Biochemist: The target is the DnaA N-terminal domain protein from Rickettsia: MNPDSLWYKARKFLIERYNKYVDIATFSKLIVVKEDNINKKVTLKPISVFYDYYIRDRYMQALKAALQAQNCSLELISWNDNYSIIN

The starting design is a 67-residue minibinder: SDADDDEVAALRKELRIVQVDADAIISKMVSVDKSGDGDDKKIEALEKEYDDVLSKAQTLEKKLQAQ

Where do they meet?

Structural biologist: Two binder helices lie across a mostly helical target surface rich in aromatics: Tyr21, Phe50, Tyr51, Tyr53 and Tyr54. The target's Lys20, Asp57 and Arg58 add charge. All structures and binding effects here are computed predictions, with no experimental measurements behind them.

Biochemist: What does E61D do in the first round?

Structural biologist: Glu61, on the binder's second helix, rests against the target's Val49 and Phe50 and hydrogen-bonds to Ser48 and the Phe50 backbone. Shortening it is expected to make little difference, so the start remains the working design. Aspartate loses the Ser48 bond but keeps the other contacts, which may suffice.

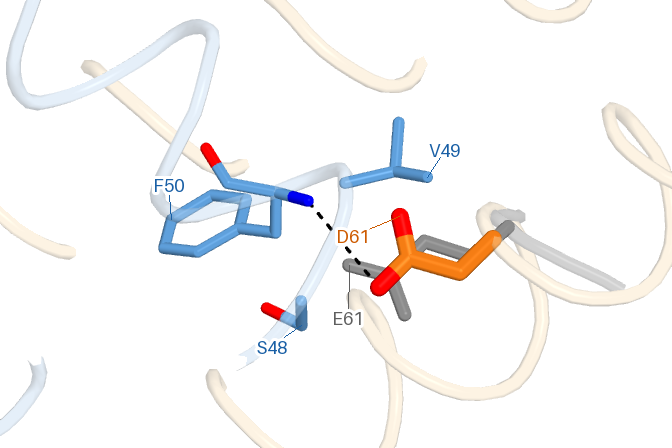
E61D beside target Ser48, Val49 and Phe50, with the old side chain gray, the new one orange and target residues blue. Only one of the repeated predictions is pictured each time, with dashes for its possible hydrogen bonds; the description keeps to bonds found in a majority of the models.

Biochemist: And Q19A?

Structural biologist: The binder's Gln19, on the first helix, touches target Phe50, Tyr54 and Arg58, hydrogen-bonding to the arginine. The mutant is expected to be a stronger binder and becomes the working design. Alanine gives up Arg58 and nestles against target Phe50, Tyr53 and Tyr54. A methyl group probably suits these rings well enough to outweigh hydrogen bonds lost here and elsewhere.

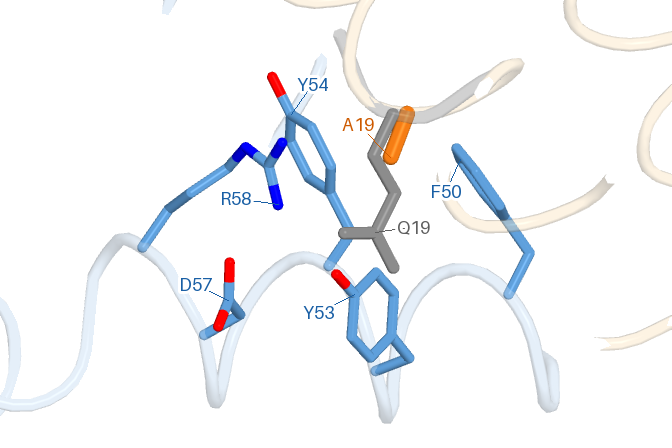
Q19A among target Phe50, Tyr53, Tyr54 and Arg58.

Biochemist: What about S31A?

Structural biologist: Ser31, on the binder's first helix, has no lasting contact with the target. Predicted binding is about the same, and serine stays. Alanine finds no partner either.

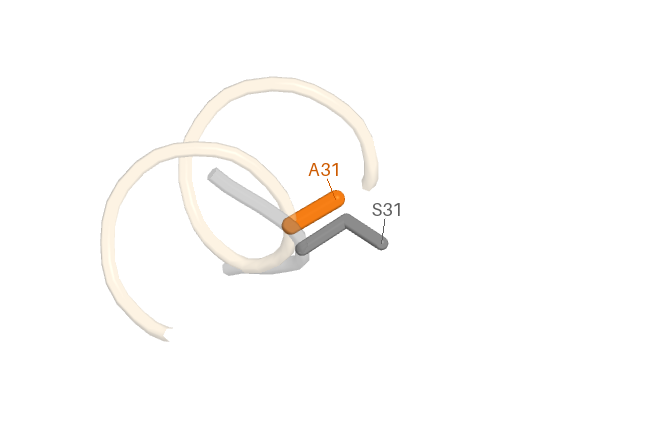
S31A, with no target residue near enough to be drawn.

Biochemist: How does I26M fare?

Structural biologist: Ile26, on the same binder helix, sits against target Val22 and Ala25. Methionine is predicted to destabilize the complex severely and is dropped. The binder can no longer be placed reliably, so its contacts are unknown. Perhaps a long, flexible chain fits this patch less well than a compact, branched one.

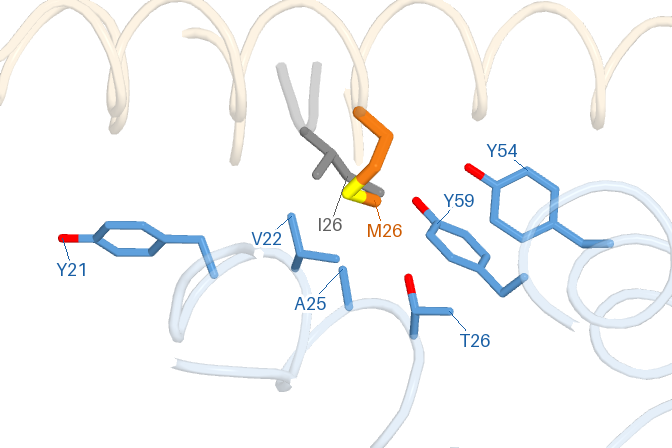
I26M near target Tyr21, Val22, Ala25 and Tyr54.

Biochemist: And I26Q at that position?

Structural biologist: It replaces the same contact with target Val22 and Ala25. This too is expected to hurt badly, leaving no dependable binding geometry. Burying an amide may be costly, but since nonpolar methionine also fares poorly, shape probably matters. Isoleucine stays.

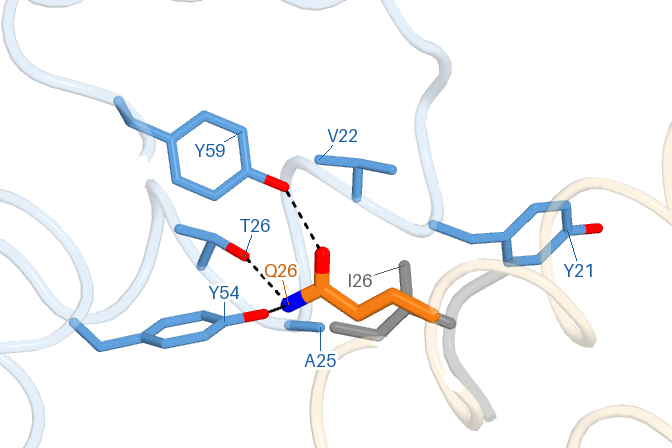
I26Q near target Tyr21, Val22, Ala25 and Tyr54.

Biochemist: What happens with E61D now that Q19A is present?

Structural biologist: The binder's Glu61 still engages target Ser48, Val49 and Phe50. The prediction is again neutral, and glutamate is retained. Here aspartate hydrogen-bonds to Ser48 and the backbones of Val49 and Phe50, suggesting that either acid can serve as the acceptor.

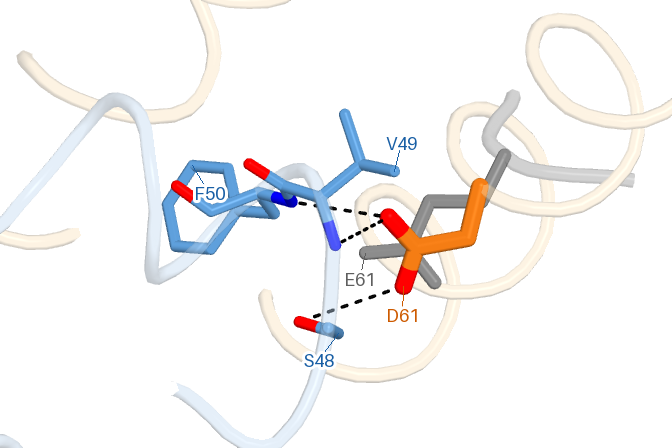
E61D beside target Ser48, Val49 and Phe50.

Biochemist: What does R16I do?

Structural biologist: Arg16, on the binder's first helix, lies against target Tyr53. The mutant is expected to be a weaker binder and is set aside. Isoleucine only grazes the ring, probably because it lacks arginine's reach and its attraction to an aromatic face.

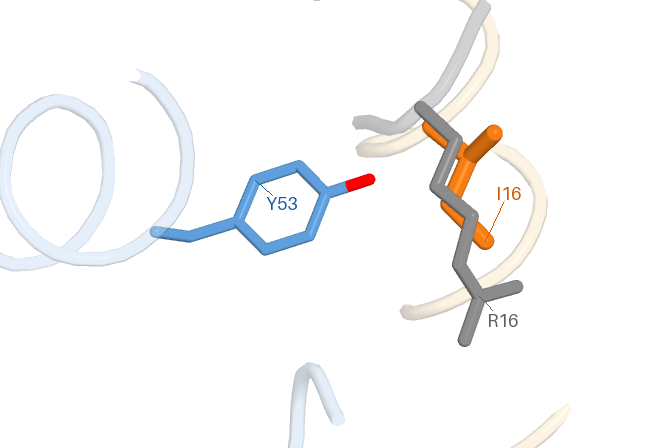
R16I beside target Tyr53.

Biochemist: And A19P?

Structural biologist: The binder's Ala19 touches target Phe50, Tyr53 and Tyr54. Proline is predicted to destabilize the complex greatly, so alanine stays. No trustworthy arrangement emerges. Proline lacks the backbone amide hydrogen that a helix uses, and may distort this one right at the interface.

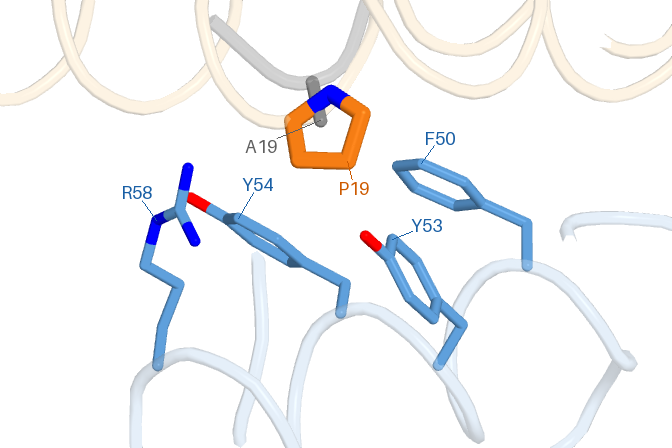
A19P among target Phe50, Tyr53, Tyr54 and Arg58.

Biochemist: How about A57D?

Structural biologist: Ala57, on the binder's second helix, meets target Phe50. A much weaker binder is expected, and the mutation is discarded. Its placement is uncertain, but pressing a carboxylate against a nonpolar ring would plausibly strip away water without compensation.

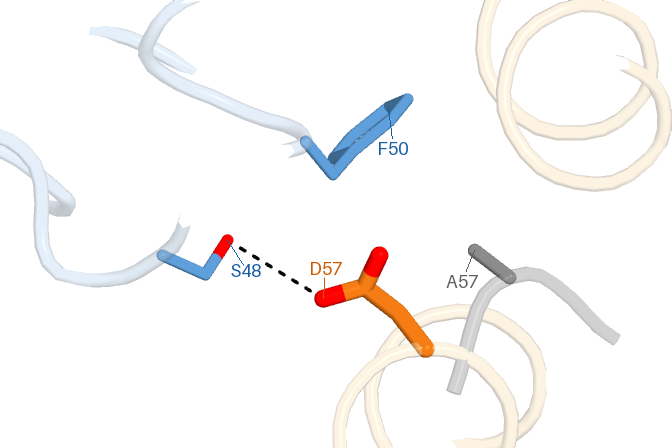
A57D beside target Ser48 and Phe50.

Biochemist: And A57E?

Structural biologist: The same methyl against target Phe50 gives way to a longer acid. That is also expected to hurt greatly, again without a reliable placement. Charge, bulk or both could explain the two results, and alanine remains.

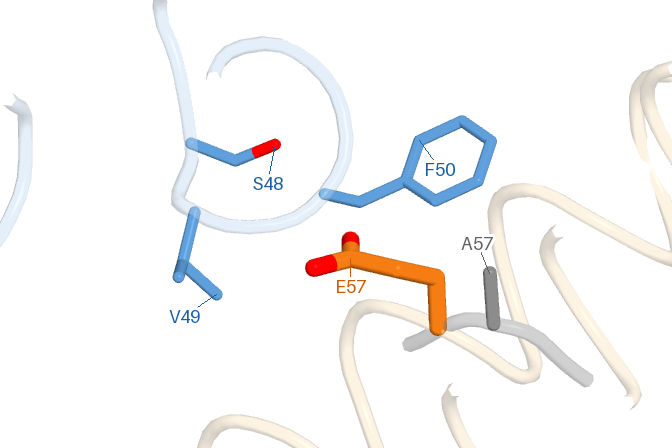
A57E beside target Ser48, Val49 and Phe50.

Biochemist: What comes of D23N?

Structural biologist: Asp23, on the binder's first helix, touches target Tyr54 and Arg58, with a hydrogen bond to the former and a salt bridge to the latter. The mutation is predicted to stabilize the complex and joins Q19A in the working design. Asparagine keeps all but the salt bridge. Elsewhere, binder Arg12 gains a hydrogen bond and packing with target Tyr53, and binder Leu15 reaches target Phe50, while binder Tyr50 loses its hold on target Ala25 and Tyr51. A neutral amide may be cheaper to bury, though these wider shifts could also contribute.

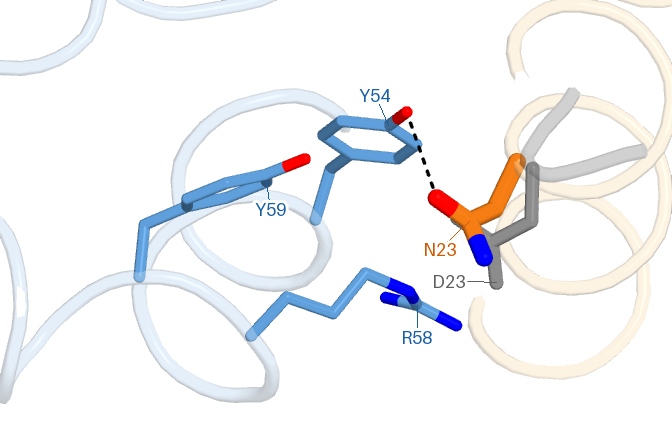
D23N beside target Tyr54, Arg58 and Tyr59.

Biochemist: What does Y50M do in the next round?

Structural biologist: The binder's Tyr50, on the second helix, now only brushes target Ala25 and Tyr51. Methionine is expected to give a far weaker binder, so tyrosine stays. It skims Ala25, while binder Arg12 and Leu15 lose target Tyr53, with Arg12 meeting target Ile85 instead. The local contacts don't explain so large an effect; the ring might help position the binder's helices.

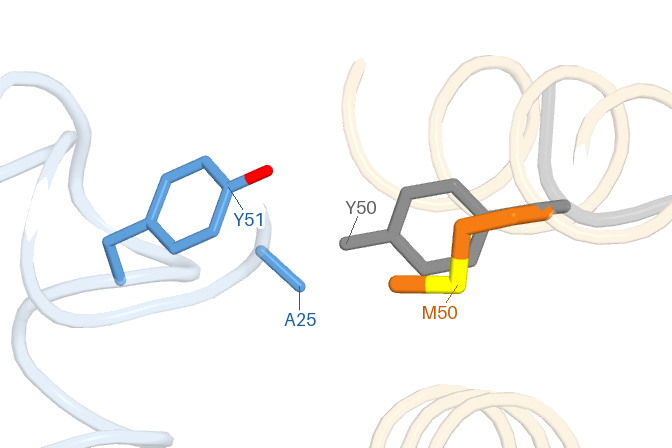
Y50M near target Ala25 and Tyr51.

Biochemist: And L15F?

Structural biologist: Leu15, on the binder's first helix, contacts target Phe50 and Tyr53. Strong destabilization is predicted, and leucine is kept. Phenylalanine holds both contacts and adds target Val49, and binder Tyr50 regains its hydrogen bonds. However, binder Arg12 loses its bond to Tyr53, and binder Arg16 loses both that ring and a salt bridge to target Asp57. The larger side chain may displace its neighbours.

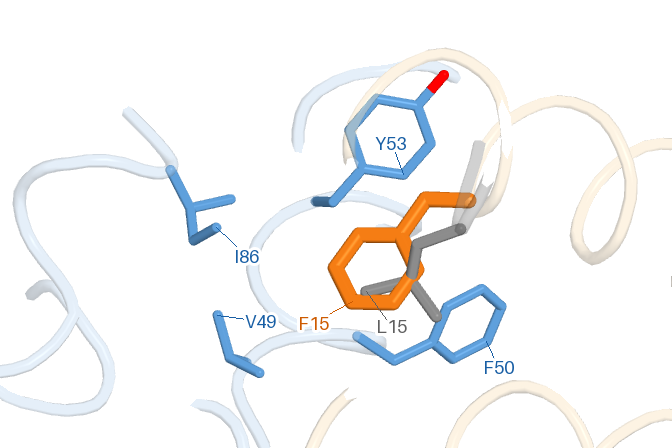
L15F among target Val49, Phe50 and Tyr53.

Biochemist: What about R12M?

Structural biologist: Arg12, on the binder's first helix, leans on target Tyr53 and hydrogen-bonds to it. No clear change in binding is expected, so the working design stands. Methionine merely grazes target Val49. Several other contacts lapse, while binder Ala19 picks up Tyr53, perhaps compensating. The arginine's hydrogen bond seems dispensable.

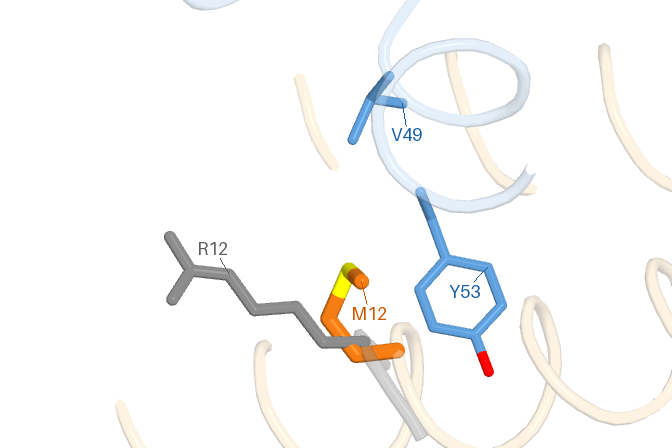
R12M near target Val49 and Tyr53.

Biochemist: How does A22W turn out?

Structural biologist: Ala22, on the binder's first helix, makes only faint contact with target Phe50 and Tyr54. Tryptophan is expected to hurt substantially and is not kept. It reaches target Ala25, Phe50, Tyr51 and Tyr54, but binder Arg12 loses target Tyr53, and binder Arg16 loses its salt bridge to target Asp57. The bulky ring may act as a wedge.

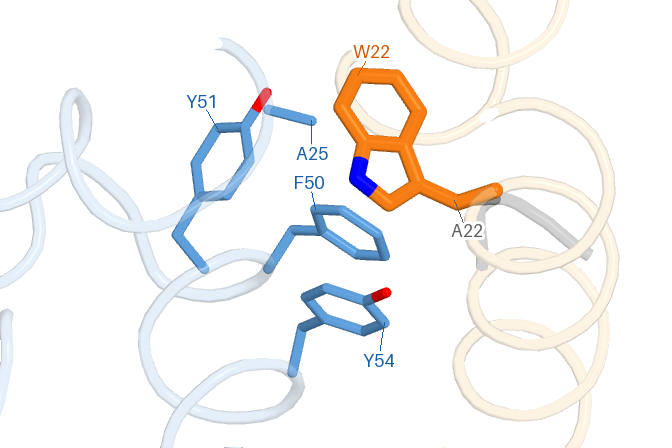
A22W among target Ala25, Phe50, Tyr51 and Tyr54.

Biochemist: And A19S?

Structural biologist: In the working design, Ala19 rests on target Phe50 and Tyr54. Predicted binding is essentially unchanged, and alanine stays. Serine keeps both contacts, presumably because it is also small. A new salt bridge from binder Arg12 to target Asp81 brings no evident benefit.

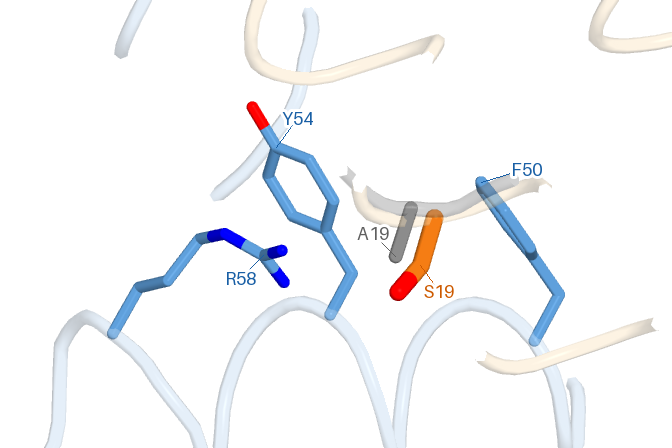
A19S beside target Phe50, Tyr54 and Arg58.

Biochemist: Which design comes out best overall?

Structural biologist: Q19A/D23N, which is expected to be a much stronger binder than the start and has a confidently modelled interface: SDADDDEVAALRKELRIVAVDANAIISKMVSVDKSGDGDDKKIEALEKEYDDVLSKAQTLEKKLQAQ

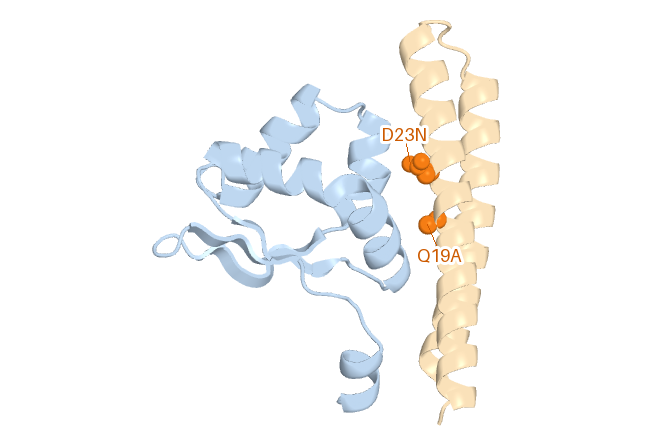
The whole complex, with the target pale blue, the binder pale orange and the Q19A/D23N side chains as orange spheres.

Biochemist: So what does this target want from a binder?

Structural biologist: The predictions favor a close nonpolar fit around target Phe50, supplied by the binder's Leu15, Val18, Ala19, Leu54 and Ala57, and branched binder Ile26 against target Tyr21, Val22 and Ala25. On the binder, they favor alanine or serine at 19, asparagine over aspartate at 23, arginine at 16 facing target Tyr53 and Asp57, and tyrosine at 50 despite its sparse contacts. Either acid serves at 61, and position 12 tolerates methionine. Binder Met29, Val30, Asp33 and Ile43 cover target Asn19 through Tyr21, though their preferences are untested.

The predictions argue against proline at 19, acids at 57, methionine or glutamine at 26, and bulky aromatics at 15 or 22, even when those rings add contacts.